Mutants of a nanobody against a nuclear transport factor 2 family protein

The target was a nuclear transport factor 2 family protein.

Target sequence: MSESTTHELAARYIAVWGEADAEQRRAMIQGLWADNGTHVVHPPQELRDAAEALGFPSTTLVAVGYDELETRVARSYDEFVAEGKYIFRSRDNAVRLNDLVKFNWEMVSTADGEVVGGGLEILMLTPDDQIRTDYQFPGL

Starting nanobody, numbered sequentially along the chain: QLQLVESGGGLVQAGGSMRLSCAASGTISGSPVGWHRQAPGKQRELVAKINSDGTGYDDSVKGRFTISRDNTKNTVYLQMNSLKVEDTAVYYCAALTKDNDLQLYWGQGTQVTVSS

Folding the sequences together gives this model.
Amino acid sequence: MSESTTHELAARYIAVWGEADAEQRRAMIQGLWADNGTHVVHPPQELRDAAEALGFPSTTLVAVGYDELETRVARSYDEFVAEGKYIFRSRDNAVRLNDLVKFNWEMVSTADGEVVGGGLEILMLTPDDQIRTDYQFPGL
Amino acid sequence: QLQLVESGGGLVQAGGSMRLSCAASGTISGSPVGWHRQAPGKQRELVAKINSDGTGYDDSVKGRFTISRDNTKNTVYLQMNSLKVEDTAVYYCAALTKDNDLQLYWGQGTQVTVSS
Repeated sequence: MSESTTHELAARYIAVWGEADAEQRRAMIQGLWADNGTHVVHPPQELRDAAEALGFPSTTLVAVGYDELETRVARSYDEFVAEGKYIFRSRDNAVRLNDLVKFNWEMVSTADGEVVGGGLEILMLTPDDQIRTDYQFPGL
Repeated sequence: QLQLVESGGGLVQAGGSMRLSCAASGTISGSPVGWHRQAPGKQRELVAKINSDGTGYDDSVKGRFTISRDNTKNTVYLQMNSLKVEDTAVYYCAALTKDNDLQLYWGQGTQVTVSS
């Protein structure tokens, strides 16, 4: 995969999280993730601390397959993007190593253009360059 | 979005009793719920929890506080007996829910003031 194609993958990935139309969003997810592809989130420290303290079993924050992926994306869209307060963007730093692509993303306040959040994304790809497993590290 | 609302706080004399309620706007049956407190100048601390395995308590409140839940009302209670001045704090409830994503919700808190 060329560096141009690697950057295009990261841009296509980010676009999913900003898509308002549910049918288009579903189509974009199906174009990016393999069948039974996953999205795995490393919870923020507050959530991990609360889970330990409350005796919640070791949690895997995993969405499996297109229905669960779309549910997670829709929830994020509704919480952060739908009211126009924030946008997500790529930092244009995508790098590929074998079947792994890593890049950073940012959440930006539309009121003042300041970065208010972000994270590290690691995409493990199938031989056909579809996402098999997406690891998300908020805050990194 | 799930909302949690605490109630039942107020002023009570040492040795007295009080029951706090944490009402949820939706289903929290099966979800771990904790009662936490924060006294002025101190860190927030977990004092009681309820989950699928049962209940748990901080050593400072064992035998005096009892956590319980009523799933038909989506409400978790904290019965506080033999109250001490050092129990004075803002009491918060927190719930962890899992729907295909882990979510932590906090209430706004209710003040408990124990006078000597």

All structures and binding effects were computed, not measured.

The first mutant carried P32->L in the binder's CDR1. The starting design could not be placed reliably on the target, so P32 had no assignable contacts. The mutation was predicted to weaken binding. The mutant could not be placed either, leaving no structural explanation.

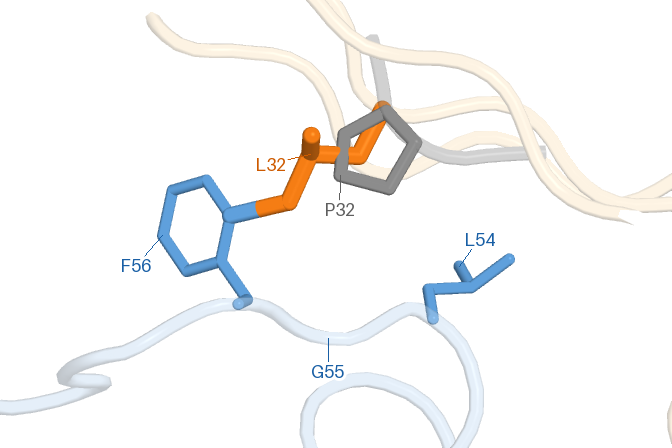
P32->L with target L54, G55 and F56, showing the old side chain in gray, the new one in orange and target residues in blue. Throughout, dashed lines are the polar contacts of just the one model drawn; some don't hold up in repeat predictions, and the text doesn't count them.

V33->I + N51->Q lengthened one side chain each in CDR1 and CDR2, neither with defined contacts. Modelling suggested that the pair loosened binding relative to the parent. The binding mode stayed unresolved, as did the cause.

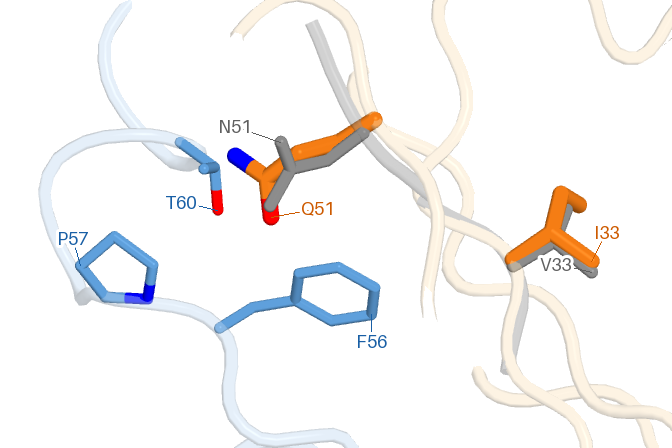
V33->I + N51->Q with target F56, P57 and T60, the parent overlaid on the mutant's pose.

N100->L replaced a polar CDR3 residue, also without defined contacts, with a hydrophobic one of similar size. Predicted affinity rose, and this mutant became the parent. The binder now adopted a well-defined pose, with L100 against target A63, E68, T71 and R72 and a backbone hydrogen bond to R72. Leucine probably anchored the loop by covering the alanine and the nonpolar parts of the surrounding polar side chains.

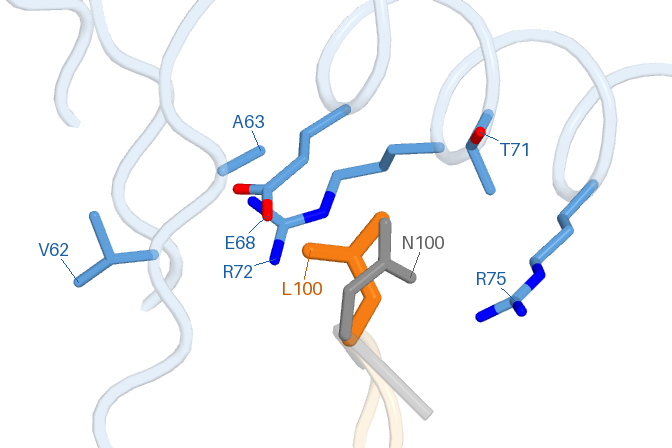
N100->L with target A63, E68, T71 and R72.

L100->Y + Q103->K put an aromatic ring at that site and a positive charge at a CDR3 position that had grazed target E79. The predicted effect on affinity was strongly detrimental, and the defined pose was lost. Tyrosine may have been too large, or lysine unwelcome near the target's arginines, but the two effects could not be separated.

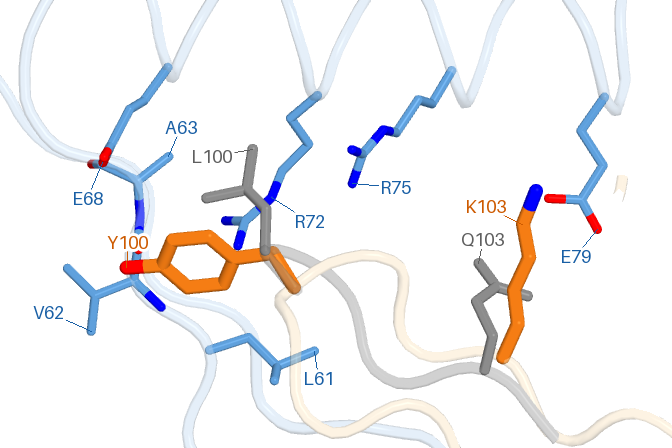
L100->Y + Q103->K overlaid on the parent's pose, with target A63, E68, R72, R75 and E79.

In G34->V + K98->L, the CDR1 glycine had lightly touched target L54. K98, in CDR3, had lain against target F56 and L61 and hydrogen-bonded to the backbone of S58 and T60. With both mutations introduced, computed affinity fell sharply, and no reliable complex emerged. Leucine cannot make lysine's side-chain hydrogen bonds, and valine adds bulk where there was none, so either could have contributed.

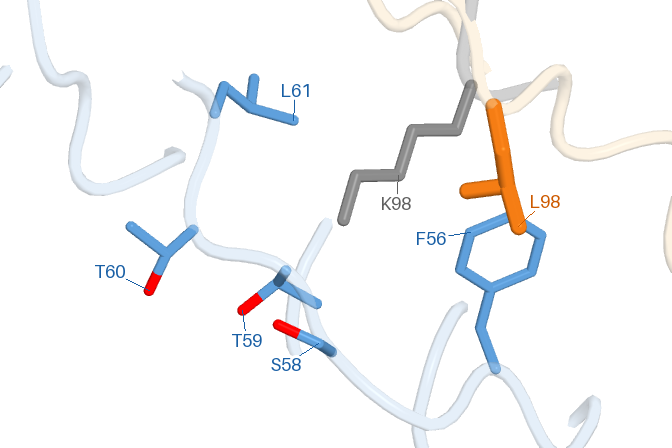
K98->L overlaid on the parent's pose, with target F56, S58, T60 and L61.

N51->L + K98->V changed the same lysine along with a CDR2 asparagine that had hydrogen-bonded to the backbone of target L54. The pair seemed to hurt predicted binding badly. The binder had no settled position, perhaps because both new side chains lacked the polar groups that had held the target's main chain.

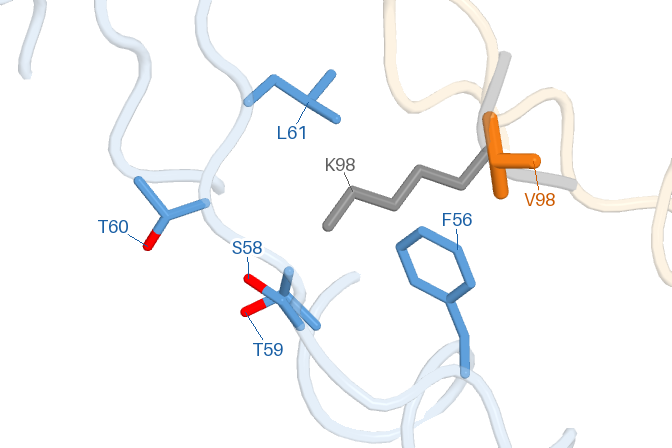
K98->V with target F56, S58, T60 and L61.

V33->A + L100->Y trimmed a residue in marginal contact with target L54 and enlarged the leucine beside target A63 and T71. These mutations were predicted to weaken binding greatly, and the pose became uncertain. A second large loss involving Y100 suggested that the ring did not fit, although it was never tested alone.

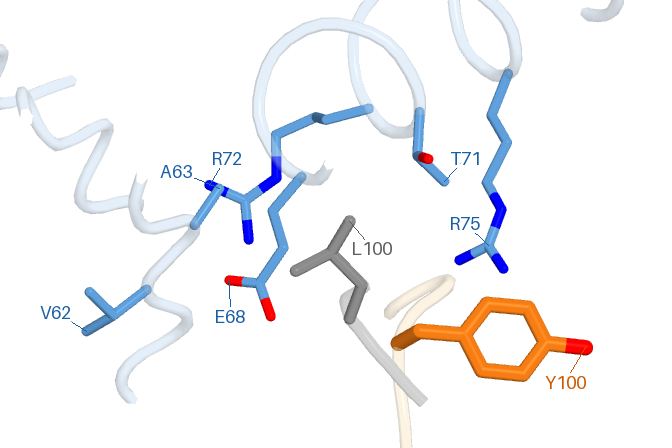
L100->Y overlaid on the parent's pose, with target A63, E68, T71 and R72.

P32->I replaced a proline that, in the current parent, rested on target L54 and F56. The model suggested looser binding and gave no dependable placement. Since leucine had also been unfavorable here, proline's compact ring or its restraint of CDR1 probably mattered more than hydrophobicity alone.

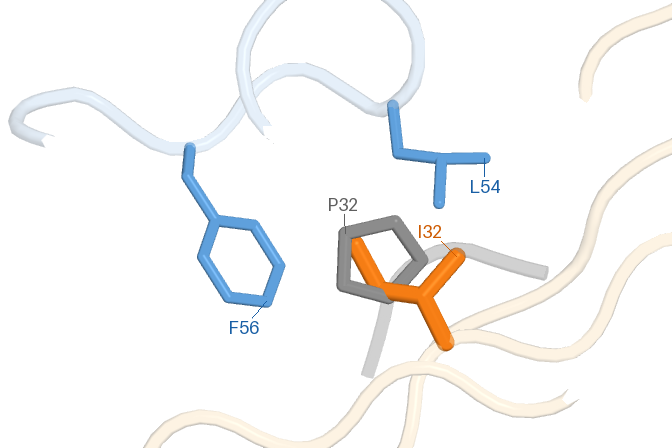
P32->I with target L54 and F56.

K98->M removed the charge from the side chain that touched target F56 and L61 and bonded to the backbone of S58 and T60. Predicted affinity fell relative to the parent. M98 retained only the F56 contact, and binder L102 lost its contact with target T59. Methionine apparently gave up the hydrogen bonds without supplying any packing in return.

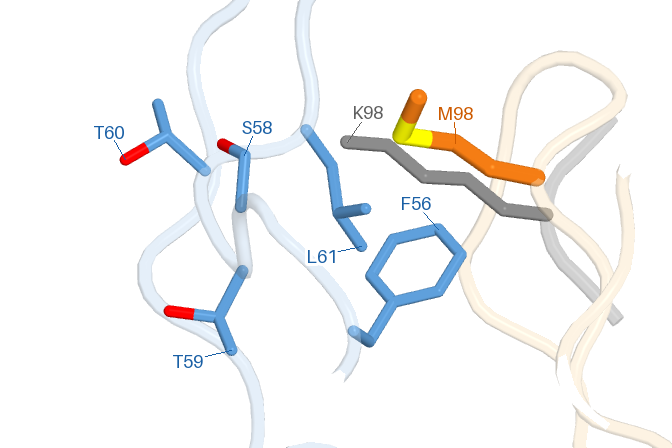
K98->M with target F56, S58, T59, T60 and L61.

P32->V + D101->Y altered the proline on target L54 and F56 and a CDR3 aspartate that formed salt bridges with target R72 and R75. The expected effect on affinity was severely detrimental, and no clear binding mode remained. Loss of the charge pairing was a plausible cause, but other replacements of P32 had been unfavorable by themselves.

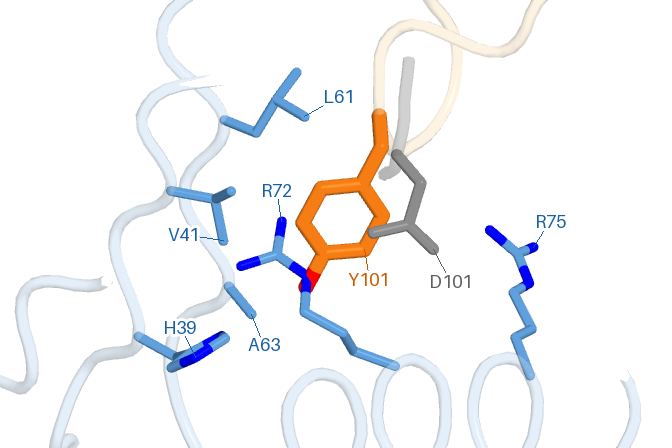
D101->Y overlaid on the parent's pose, with target L61, A63, R72 and R75.

L100->V shortened the side chain lying against target A63, E68, T71 and R72. With valine introduced, predicted affinity held roughly steady, and the parent was retained. V100 kept the backbone hydrogen bond and all the packing except that on R72, while binder K98 lost its contacts with target S58 and L61. A smaller aliphatic residue thus appeared sufficient for this patch.

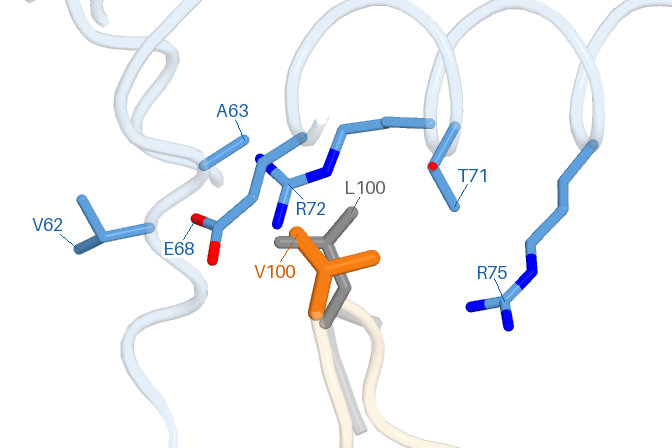
L100->V with target A63, E68, T71 and R72.

L96->F enlarged a CDR3 residue seated against target A51 and F56. In the prediction, this seemed to hurt binding considerably. The mutant could not be positioned with confidence, suggesting that the space beside the target helix was too tight for a rigid ring.

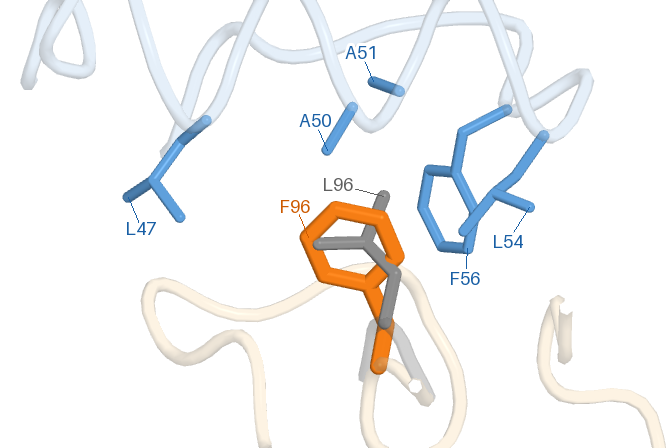
L96->F overlaid on the parent's pose, with target A50, A51, L54 and F56.

K49->D + K98->R reversed the charge of a CDR2 lysine that touched target L54 and hydrogen-bonded to the backbone of A53, and also replaced the lysine on target F56 and L61. The combination was predicted to weaken binding markedly and left the pose undefined. Aspartate is short and cannot donate lysine's hydrogen bond, which may explain the loss, though the bulkier arginine could also have contributed.

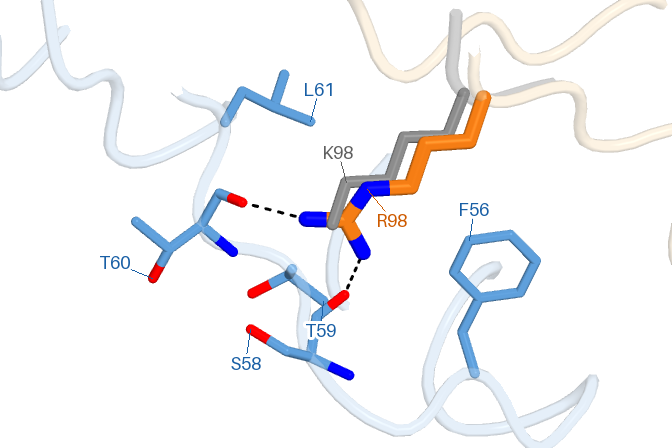
K98->R with target F56, S58, T60 and L61.

L100->N + Q103->S restored the original asparagine at the target's A63 patch and shortened the glutamine that skimmed target E79. The modelled complex suggested looser binding than in the parent. N100 kept the backbone hydrogen bond to target R72 but none of the packing, and S103 only brushed target L47. Binder K98 also lost target S58 and L61, and binder L102 lost target L47. This was consistent with nonpolar packing at position 100 helping to seat the whole loop.

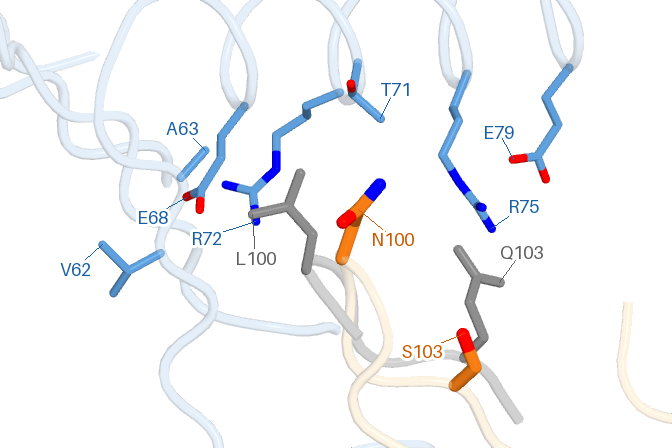
L100->N + Q103->S with target A63, E68, T71, R72 and E79.

L96->Y + D99->I changed the leucine on target A51 and F56 and a CDR3 aspartate that formed a salt bridge with target R75. For this mutant, predicted affinity fell steeply, and no trustworthy pose was found. Crowding at position 96, as inferred for phenylalanine, may have combined with removal of the negative charge.

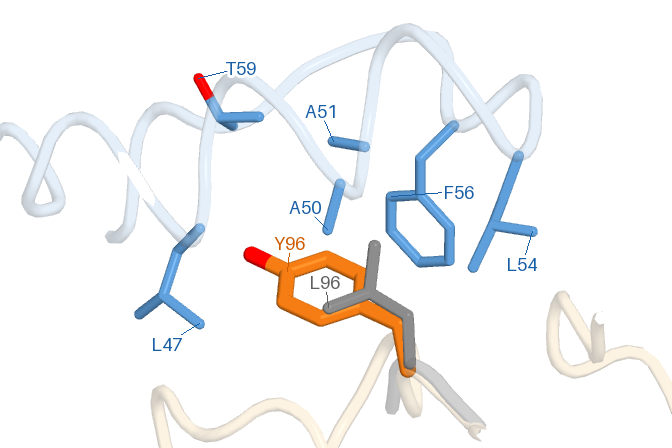
L96->Y overlaid on the parent's pose, with target A50, A51, L54 and F56.

D53->R + Q103->Y involved a CDR2 aspartate with no persistent target contact and the glutamine at the edge of target E79. The predicted effect on affinity was beneficial, and both mutations were carried into the new parent. R53 made no lasting contact either, and Y103 touched target L47, R75 and E79 only lightly. These contacts did not explain the gain or show which mutation produced it.

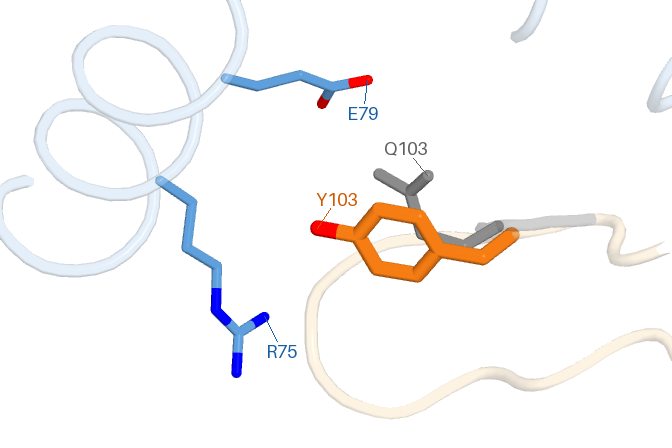
Q103->Y with target R75 and E79.

T97->V + K98->Y changed a CDR3 threonine without stable target contacts and the lysine that engaged target F56, S58, T60 and L61. With the pair introduced, computed affinity rose, and this mutant became the parent. V97 made no steady contact, while Y98 lay on F56 and L61 without lysine's hydrogen bonds. Binder D99 gained a backbone hydrogen bond to target R75, whereas binder L100 and L102 lost packing on target R72 and T59, respectively. The ring may have covered the hydrophobic patch well enough to offset these losses, or valine may have favored the loop's bound shape; neither mutation was tested alone.

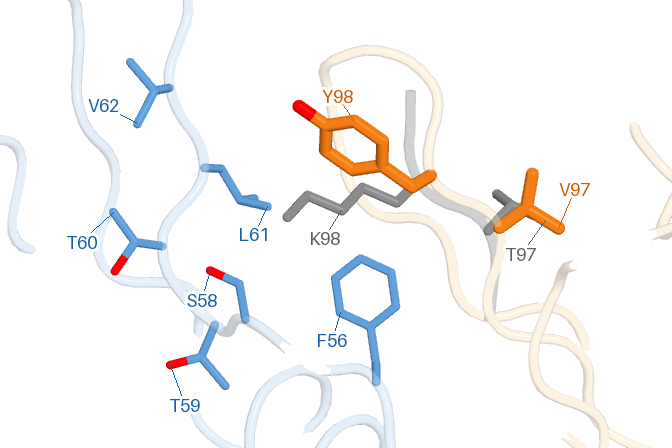
T97->V + K98->Y with target F56, S58, T60 and L61.

D99->R + L100->T replaced the aspartate paired with target R75 and the leucine on target A63, E68 and T71. The pair seemed to hurt predicted binding greatly. R99 placed a positive charge near target R75, and binder D101 lost its salt bridge to that residue. T100 kept the backbone hydrogen bond but packed only against target R72, and binder Y103 settled against target E79. Charge repulsion and poorer nonpolar coverage probably both contributed.

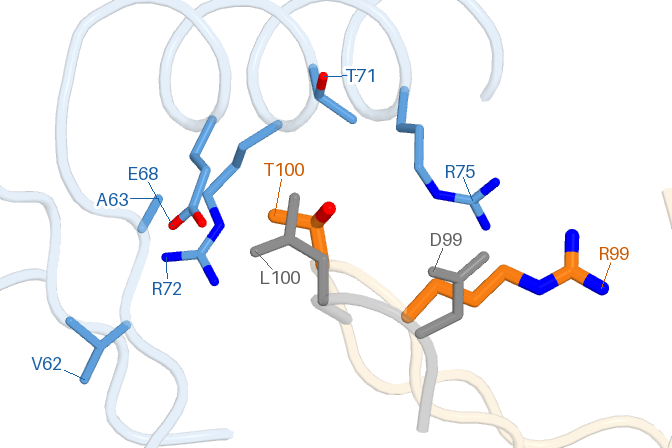
D99->R + L100->T with target A63, E68, T71, R72 and R75.

The best design overall carried D53->R + T97->V + K98->Y + N100->L + Q103->Y. It was predicted to bind far better than the starting nanobody, through a confidently modelled interface.

Final sequence: QLQLVESGGGLVQAGGSMRLSCAASGTISGSPVGWHRQAPGKQRELVAKINSRGTGYDDSVKGRFTISRDNTKNTVYLQMNSLKVEDTAVYYCAALVYDLDLYLYWGQGTQVTVSS

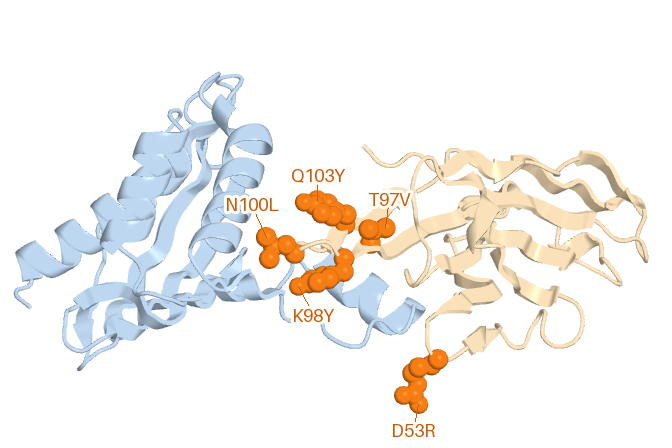
The whole final complex, with the target in pale blue, the binder in pale orange and side chains that differ from the start as orange spheres.

The predictions favored a binder whose CDR3 combined hydrophobic packing with negative charge. Position 100 was best served by an aliphatic residue, leucine or valine, against target A63, E68 and T71, flanked by D99 and D101 to pair with target R75 and, for D101, R72. Target F56 was surrounded by binder P32, L96, Y98 and L102, the last two also reaching target L61; Y98 was favored in combination with V97. Along the adjoining target helix, binder L104 covered E46 and A50, framework L46 covered A53 and L54, and binder K49 and N51 supplied hydrogen bonds to the backbone.

The predictions disfavored replacing binder P32 with larger aliphatic residues, an aromatic ring at position 96, and methionine at 98. On the weaker evidence of paired mutations, they also argued against tyrosine or small polar residues at 100, removing the hydrogen-bond donors at 49 and 51, and neutralizing or reversing the negative charges facing the target's arginines.